The target is the phosphocarrier protein NPr from Gammaproteobacteria.

Target sequence: MHAEDTFLIQNKLGLHARAATVLAQLALQFDAKITLYQDDKEAEGDSVLALMLLESSQGKEVRVVCEGPDADAALTAIGELIAQRFHEQE

Starting antibody Fv: VH: QVQLQESGAGLVKPSETLSLTCGVAGGSVGKGLWSWIRQPPGKGLEWIGEIVLGELINYNPSLKSRVTISVDTSKSQFSLKLSSVTAADTAVYYCARNDGVTGGLLTMDYWGQGTLVTVSS VL: DIQMTQSPSILSASVGDRVTITCRASQSINYYLAWYQQKPGKAPTLVIYDASTLQSGVPSRFSGTESGTEFTLTISSLQPDDFATYYCQQDDETPRTFGQGTKLEIK

Modelled complex:
């Protein structure tokens, strides 16, 4: 199965170490290959180091592509995490 | 269900290296956030450090020059070494796991039983 | 480093009392605050995470709230099993830091 969407990074610090860790831990809960794309960069959704190297910041768009049995659930969960600003107040 | 068990020598001489291992059952050491915490007798908790998804290691700056945390996925273990110990390093040492999905995103929801390490001549 | 200041250090109370323990962070930590309960000779156990969310299996008499940098653990009707030492811990940044603890003891 395949699911993808594009999300706006809304938290002030963007995809910094804490946010990347939270995303990577979430990604590991799904039976799906998760890949994030920003500009000409890509990152495995379950790698904290790869996610940080995207250098994503507030206001940037990230395209999330999920492949596998849990693709729809994974995309929904990651979209909600991003919309909730990685559980950051700002 | 994750289970954690600390092991290692309970008595360490001053200036030597404290060495502990945490055995992990019911989970993958390469996929979690794994921590070491200590508690001197009658005192509060002190975070020693963590290893994140087998990639990143963060240490308490107060201990960074003396501490090493490592993981061995083939043995399902992660380890703590603390060099040049003194009596101030006498404490109960705990290993712990953070469950990013069910027990809080980065909080310690599974703890080992703890092991007392005494630094004495 | 983020300093966590707990108060009171010791709290004496009776079964059935409503008790409140406070933890103040030296800077904003969002809601990345956990509460742990520790009984003598035992490892800590998680009670509250994300400032206000109960860990699975924790009785509903426990609750957590936040206001700015001030976090509160409340036990609405104290039970014998609740006499223990309580620690807050911030999980916003490394090093992870704990409050100094509050010993809740029988009056």
């Amino acid at each position: 199965m395949h699911a993808e969407d594009t999300f706006l990074i809304q938290n002030k610090l963007g995809l910094h170490a804490r946010a990347a860790t939270v995303l990577a831990q979430l990604a590991l809960q799904f039976d799906a290959k998760i890949t994030l794309y920003q500009d000409d960069k890509e990152a495995e959704g379950d790698s904290v180091l790869a996610l940080m190297l995207l250098e994503s910041s507030q206001g940037k768009e990230v395209r999330v592509v999920c492949e596998g049995p849990d693709a729809d659930a994974a995309l929904t969960a990651i979209g909600e995490l991003i919309a909730q600003r990685f559980h950051e107040q700002e | 269900q994750v289970q954690l068990q600390e092991s290692g020598a309970g008595l360490v001489k001053p200036s030597e290296t404290l060495s502990l291992t945490c055995g992990v059952a019911g989970g993958s050491v390469g996929k979690g956030l794994w921590s070491w915490i200590r508690q001197p007798p009658g005192k509060g908790l002190e975070w020693i450090g963590e290893i994140v998804l087998g990639e990143l290691i963060n240490y308490n700056p107060s201990l960074k020059s003396r501490v090493t945390i490592s993981v061995d996925t083939s043995k399902s273990q992660f380890s703590l070494k603390l060099s040049s110990v003194t009596a101030a390093d006498t404490a109960v040492y705990y290993c712990a796991r953070n469950d990013g999905v069910t027990g809080g995103l980065l909080t310690m929801d599974y703890w080992g039983q703890g092991t007392l390490v005494t630094v004495s001549s | 480093d983020i300093q966590m200041t707990q108060s009171p250090s010791i709290l004496s109370a009776s079964v059935g009392d409503r008790v409140t323990i406070t933890c103040r962070a030296s800077q904003s930590i969002n809601y990345y605050l956990a509460w742990y309960q520790q009984k003598p000779g035992k490892a800590p156990t998680l009670v509250i995470y994300d400032a206000s969310t109960l860990q699975s299996g924790v009785p509903s008499r426990f609750s957590g709230t936040e206001s700015g940098t001030e976090f509160t653990l409340t036990i609405s009707s104290l039970q014998p099993d609740d006499f223990a030492t309580y620690y807050c811990q911030q999980d916003d940044e490394t090093p992870r830091t704990f409050g100094q603890g509050t010993k809740l003891e029988i009056k």

All structures and binding outcomes here are computed predictions, and none has been measured.

The first variant makes the edit L:T53→N in CDR-L2, where the threonine has no lasting contact with NPr. (H: and L: mark the antibody's heavy and light chains, each numbered sequentially; target residues have no prefix.) Predicted binding is essentially unchanged. The asparagine also stays clear of the target, which probably explains the indifference.

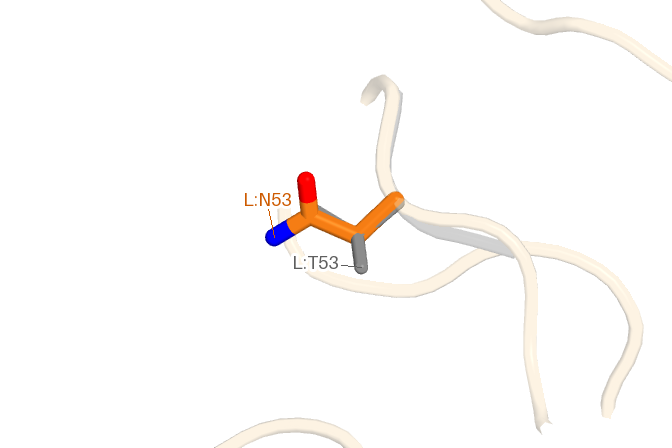
L:T53→N has no target residue near enough to draw; close-ups show old side chains in gray, new ones in orange and target residues in blue. Dashes in these pictures mark polar contacts in a single prediction; only those that persist from model to model count as bonds in the text.

The next variant combines H:L105→V and H:L106→R in CDR-H3 with L:D92→F in CDR-L3. The leucines rest on V22 and R18, respectively, and the aspartate grazes R18. The predicted effect is neutral. Valine and arginine only brush the leucines' partners, phenylalanine skims L13, and the L:D91 backbone loses its hydrogen bond to R18. The contacts do not explain why this looser fit is tolerated.

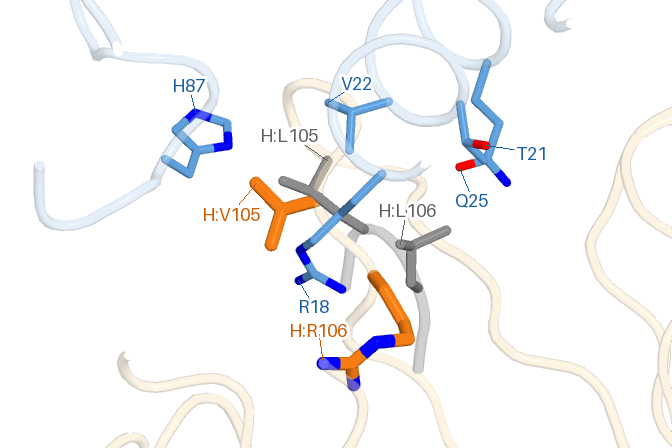
H:L105→V and H:L106→R beside target R18, T21 and V22.

H:L33→Q, H:L105→Y and L:N30→H come together. H:L33 brushes Q25, H:L105 meets V22, and L:N30 lies against E88 and Q89, hydrogen-bonding to Q89 and the H87 backbone. Binding is predicted to stay about level. The tyrosine contacts R18 and V22 and bonds to R18 through its backbone, while the glutamine and histidine make only glancing contacts. Gains in CDR-H3 may offset the lost L:N30 bonds.

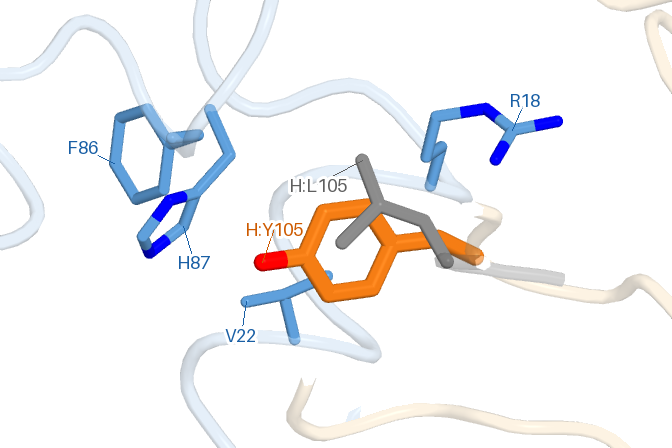
H:L105→Y among target R18, V22, F86 and H87.

In CDR-H2, H:L56→T replaces a leucine that sits against L49. This edit is predicted to weaken binding. No reliable pose emerges, so the new contacts are unknown, but a shorter, more polar side chain plausibly covers the hydrophobic L49 less well.

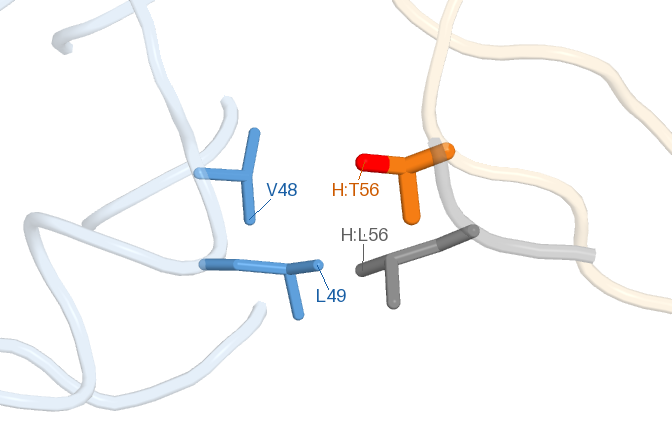
H:L56→T near target V48 and L49.

Another variant joins H:K31→R, H:E55→F and H:L105→Y. The lysine grazes L28, the glutamate hydrogen-bonds to S47 and lies against S47 and L49, and the leucine touches V22. The predicted effect is negative, and the antibody cannot be placed with confidence. Because H:Y105 is tolerated in an earlier combination, the missing glutamate is a reasonable suspect, though it is not isolated.

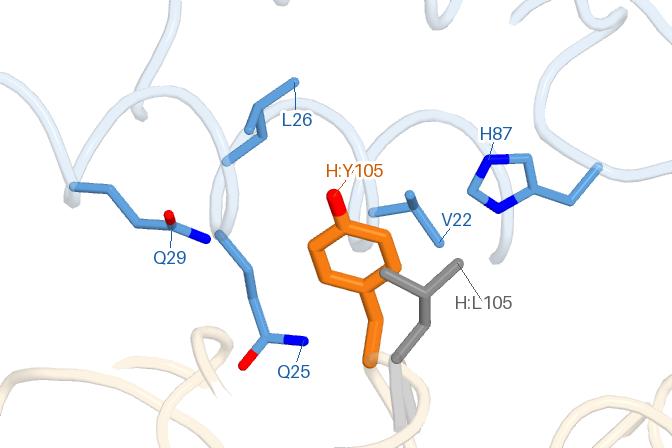
H:L105→Y with target V22, Q25, L26 and Q29.

L:Y31→W enlarges a CDR-L1 residue that hydrogen-bonds to the H87 backbone. Predicted binding hardly moves. Tryptophan keeps the bond and spreads over H87, E88 and Q89, suggesting that extra coverage of this polar tail is worth little in itself.

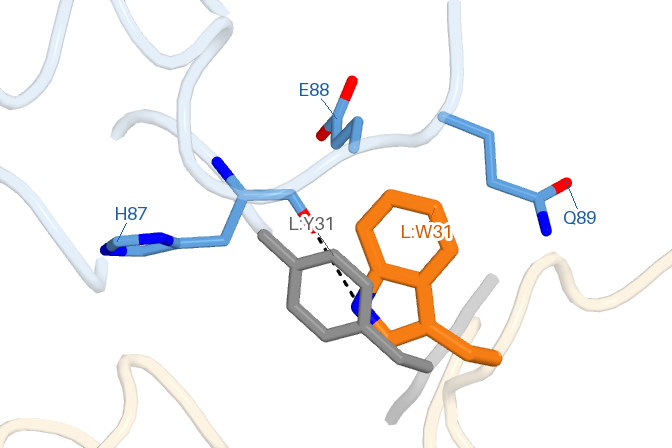
L:Y31→W alongside target H87, E88 and Q89.

L:Y31→W is then combined with H:E55→L and L:N30→Y. The original light-chain residues both bond to the H87 backbone, L:N30 also engages E88 and Q89, and H:E55 holds S47 and L49. The combination is predicted to weaken binding greatly and yields no dependable pose. Since tryptophan alone is neutral, the loss of polar partners for S47 and Q89 may matter, as may crowding between adjacent rings.

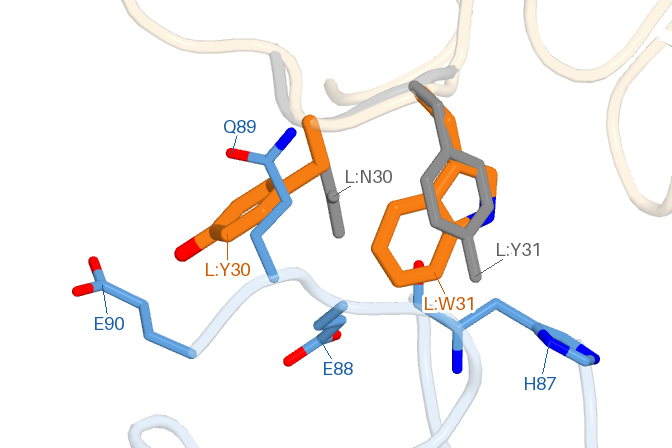
L:N30→Y and L:Y31→W, overlaid on the parent pose, near target H87, E88, Q89 and E90.

H:L106→F puts an aromatic ring where leucine leans on R18. The predicted effect is strongly positive, and this variant becomes the parent sequence. Phenylalanine reaches both R18 and T21, while H:L33 settles onto Q25, H:V52 onto T21 and H:L105 onto R18. A flat ring suits the long arginine side chain and may seat the neighbouring loops more snugly on this helix.

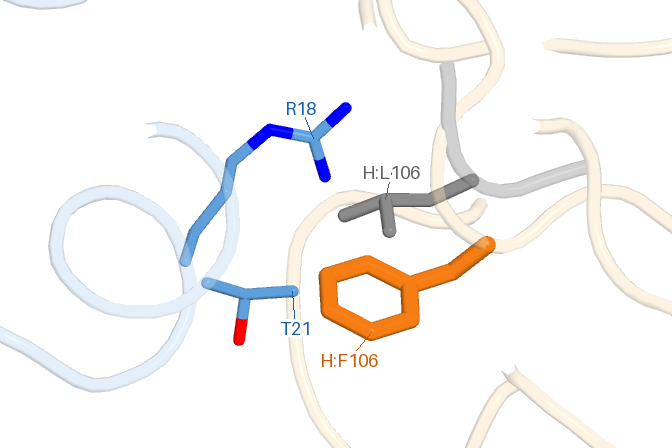
H:L106→F against target R18 and T21.

On that background come H:L53→E, H:L105→Q and L:D91→W. H:L53 covers A24, Q25, L28 and V48; H:L105 touches R18 and T21; and L:D91 holds R18 by a salt bridge and a backbone hydrogen bond. These edits are predicted to weaken binding sharply. The antibody adopts a different pose, with glutamate bonding to S47, glutamine on V48, L49 and M52, and tryptophan skimming M52. Removing nonpolar packing and a salt bridge together probably undermines the original arrangement.

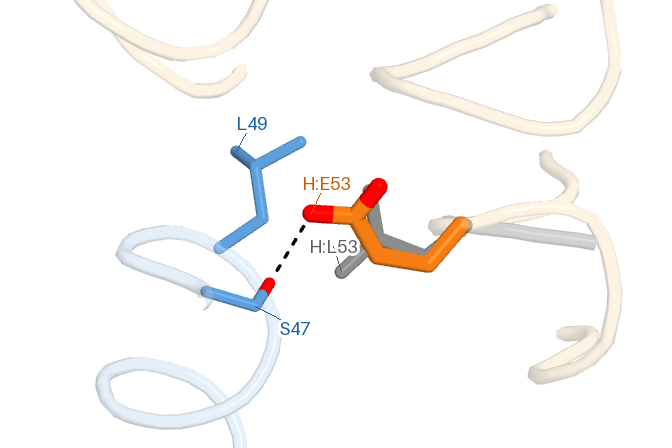
H:L53→E next to target S47 and L49.

L:Y32→N shrinks a CDR-L1 side chain that lies against R18. Here the predicted effect is negative. Asparagine hydrogen-bonds to R18, but in this setting the bond apparently fails to repay the loss of the ring.

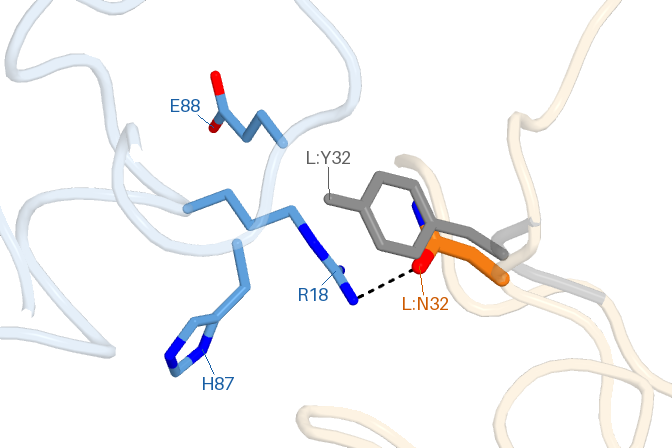
L:Y32→N with target R18, H87 and E88.

The following variant carries H:L105→Y, H:F106→L and L:Y31→N. Both heavy-chain residues contact R18 and T21, while L:Y31 bonds to the H87 backbone and touches Q89. The set is predicted to weaken binding. The new tyrosine turns to V22, Q25 and H87, leucine retains only R18, and asparagine only Q89. H:L33 also slips off Q25, so undoing the phenylalanine's packing likely contributes.

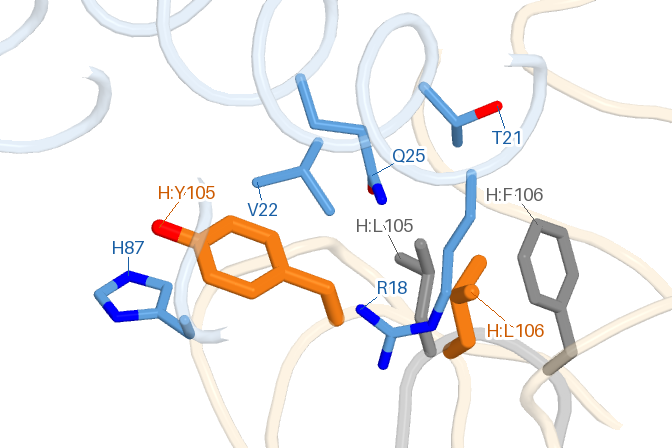
H:L105→Y and H:F106→L facing target R18, T21, V22, Q25 and H87.

H:L56→D, L:N30→Y and L:Y31→S alter the leucine on L49 and the CDR-L1 residues engaging Q89 and the H87 backbone. A large negative effect is predicted. Aspartate stays against L49, tyrosine merely grazes L13 and E90, and serine bonds to Q89. A charge against a hydrophobic side chain is a likely cost, in keeping with H:L56→T, although the light-chain edits may share the blame.

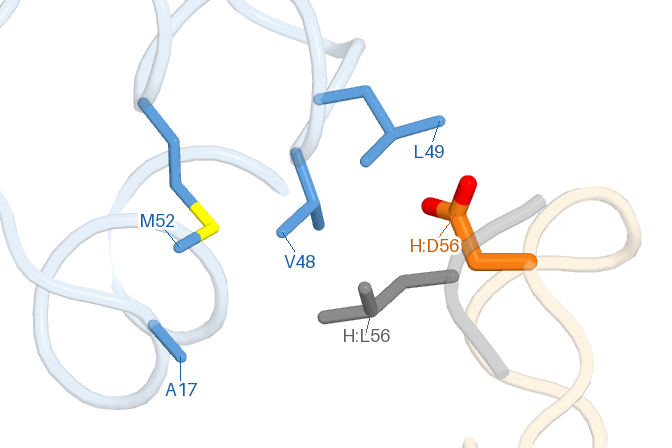
H:L56→D amid target A17, V48, L49 and M52.

Next, H:F106→L accompanies L:N30→L and L:Y32→N. The phenylalanine covers R18 and T21, L:N30 bonds to Q89, and L:Y32 rests on R18. Together they are predicted to strengthen binding, and all three pass into the parent sequence. H:L106 now meets V22, L:L30 lies on H87 and E88, and L:N32 hydrogen-bonds to both R18 and the H87 backbone. CDR-H3 gains bonds to Q25, from H:N98 and the H:L105 backbone, and to Q29, from the H:G100 backbone. Leucine at H:106 and asparagine at L:32 each fare worse than the aromatic residue when compared singly, so the benefit seems to depend on the combination, perhaps through a resettling of CDR-H3.

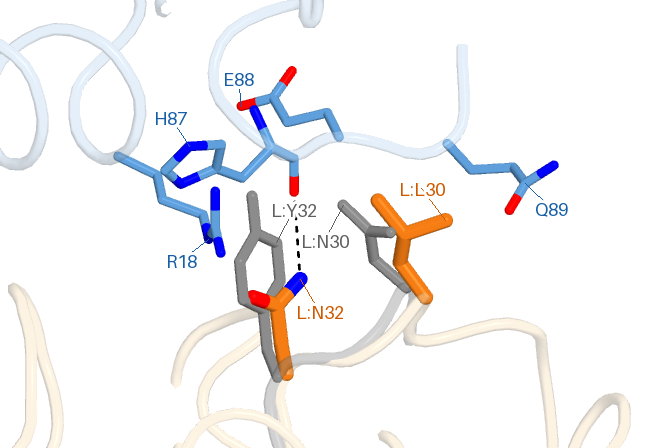
L:N30→L and L:Y32→N beside target R18, H87, E88 and Q89.

H:L53→D, L:L30→Y and L:Y31→I follow. H:L53 nestles among A24, L28 and V48, L:L30 touches H87 and E88, and L:Y31 bonds to H87. No appreciable change in binding is predicted. Aspartate bonds to the V48 backbone, tyrosine extends to Q89, and isoleucine loses steady contact. A new salt bridge from H:K31 to D46 may help compensate as H:E55 releases S47.

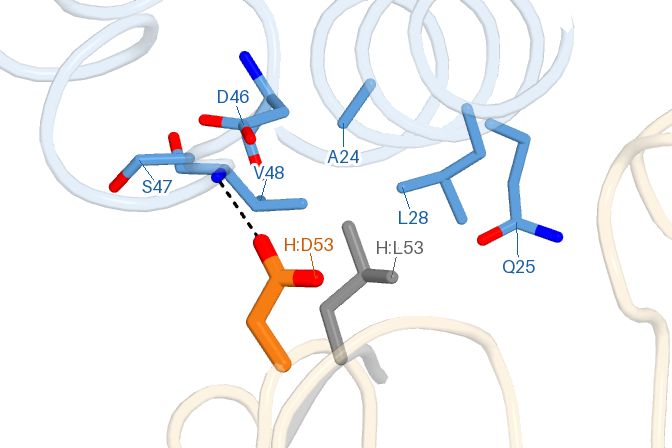
H:L53→D near target A24, L28, D46, S47 and V48.

With H:E55→T, H:L106→E and L:N32→D, the edits fall on the glutamate engaging S47, V48 and L49, the leucine on V22, and the asparagine linking R18 and H87. They are predicted to weaken binding severely. Without a trustworthy pose the cause is uncertain, but shortening H:E55 and placing a charge by V22 are both plausible.

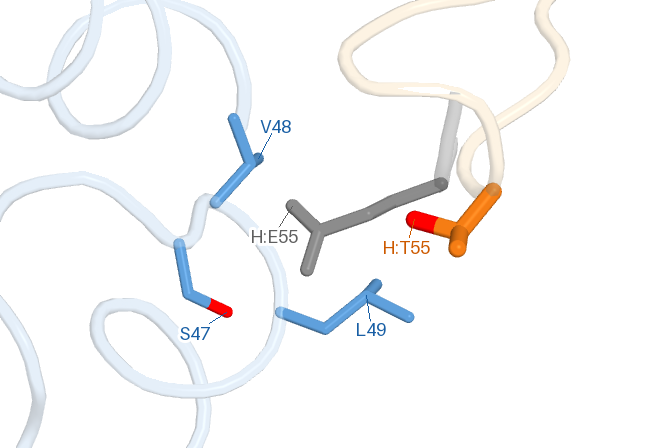
H:E55→T, overlaid on the parent pose, with target S47, V48 and L49.

In CDR-H1, H:G32→P replaces a glycine that just reaches Q25. Its predicted effect is negative. Proline touches Q25 equally lightly, and L:Y31 gains a bond to Q84, so the contacts offer no explanation. The loop may need glycine's backbone freedom.

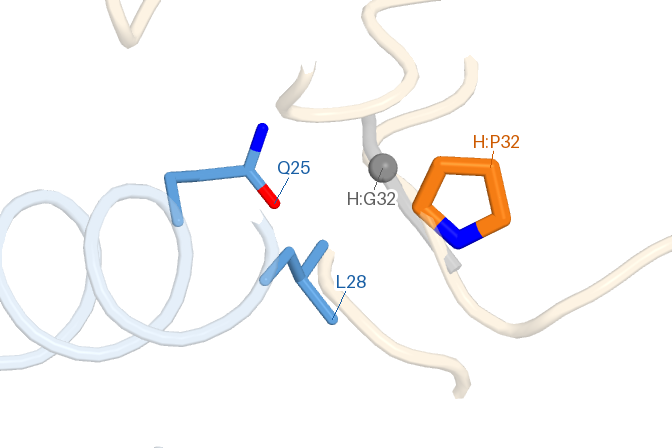
H:G32→P close to target Q25 and L28.

H:L33→K, H:V101→L and L:Y31→S change residues that lie against Q25, Q29 and H87, respectively, the tyrosine also forming a hydrogen bond. This variant is predicted to weaken binding. Leucine preserves the Q29 contact, but lysine only skims Q25 and serine has no lasting partner, making those two edits the likelier causes.

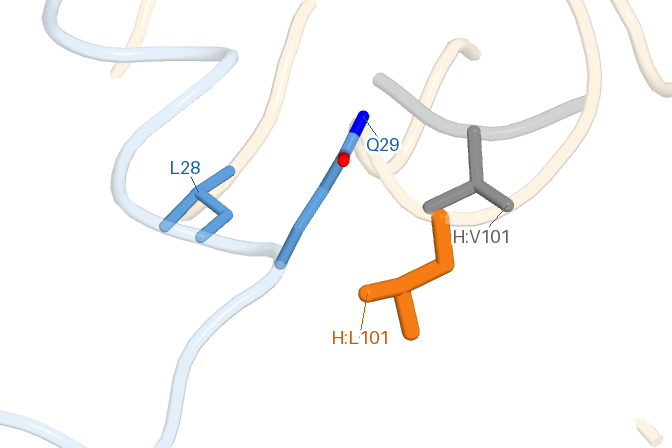
H:V101→L by target L28 and Q29.

H:L33→H alone replaces the leucine resting on Q25. The predicted effect is strongly negative. Histidine stays against Q25 and hydrogen-bonds to it, yet the bonds from H:N98 to Q25 and from the L:D91 backbone to R18 disappear. The new polar group may compete for Q25 and disturb the existing network.

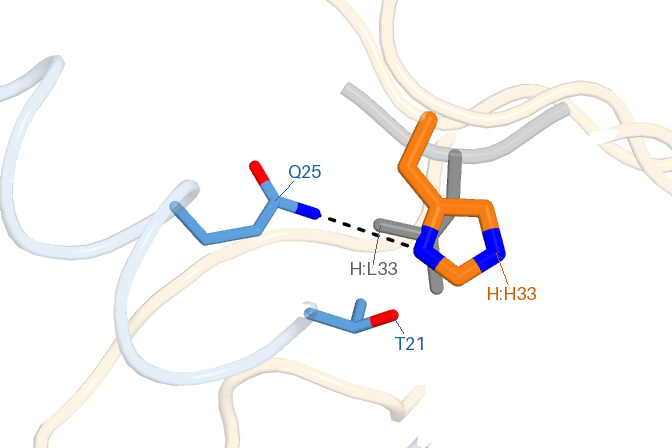
H:L33→H with target T21 and Q25.

The best design overall is the variant made by H:F106→L, L:N30→L and L:Y32→N. Because H:106 returns to leucine, only the two light-chain edits distinguish it from the start, and together they are predicted to strengthen binding greatly, with a confidently modelled interface.

Final sequence: VH: QVQLQESGAGLVKPSETLSLTCGVAGGSVGKGLWSWIRQPPGKGLEWIGEIVLGELINYNPSLKSRVTISVDTSKSQFSLKLSSVTAADTAVYYCARNDGVTGGLLTMDYWGQGTLVTVSS VL: DIQMTQSPSILSASVGDRVTITCRASQSILYNLAWYQQKPGKAPTLVIYDASTLQSGVPSRFSGTESGTEFTLTISSLQPDDFATYYCQQDDETPRTFGQGTKLEIK

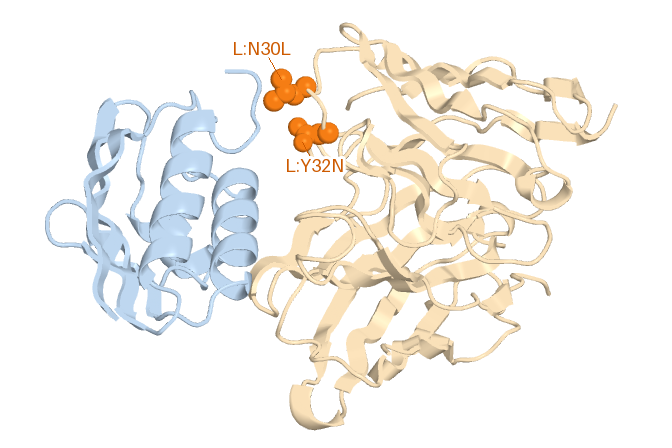
The final complex, with NPr pale blue, the antibody pale orange and side chains that differ from the start as orange spheres.

The predictions favor a binder that engages three areas of NPr. Along the helix from R18 to Q29, they favor nonpolar side chains at H:33, H:52, H:101 and H:106, alongside hydrogen bonds from H:N98 and the CDR-H3 backbone to Q25 and Q29. Around S47, V48 and L49, they favor hydrophobic H:L56 beside hydrogen-bonding H:E55, although the glutamate is never edited alone; H:L53 adds packing but can give way to aspartate in one combination. At R18 and the tail around H87, they favor nonpolar L:L30 paired with small, polar L:N32, supported by L:Y31 and the backbones of L:D91 and L:D92. With the original CDR-L1, phenylalanine is preferred at H:106.

The predictions argue against polar or charged replacements at H:56, histidine at H:33, proline at H:32 and combinations that remove H:E55. They also favor judging edits in context, since an added hydrogen bond can accompany a loss, and an edit that is unfavorable alone can belong to the best combination.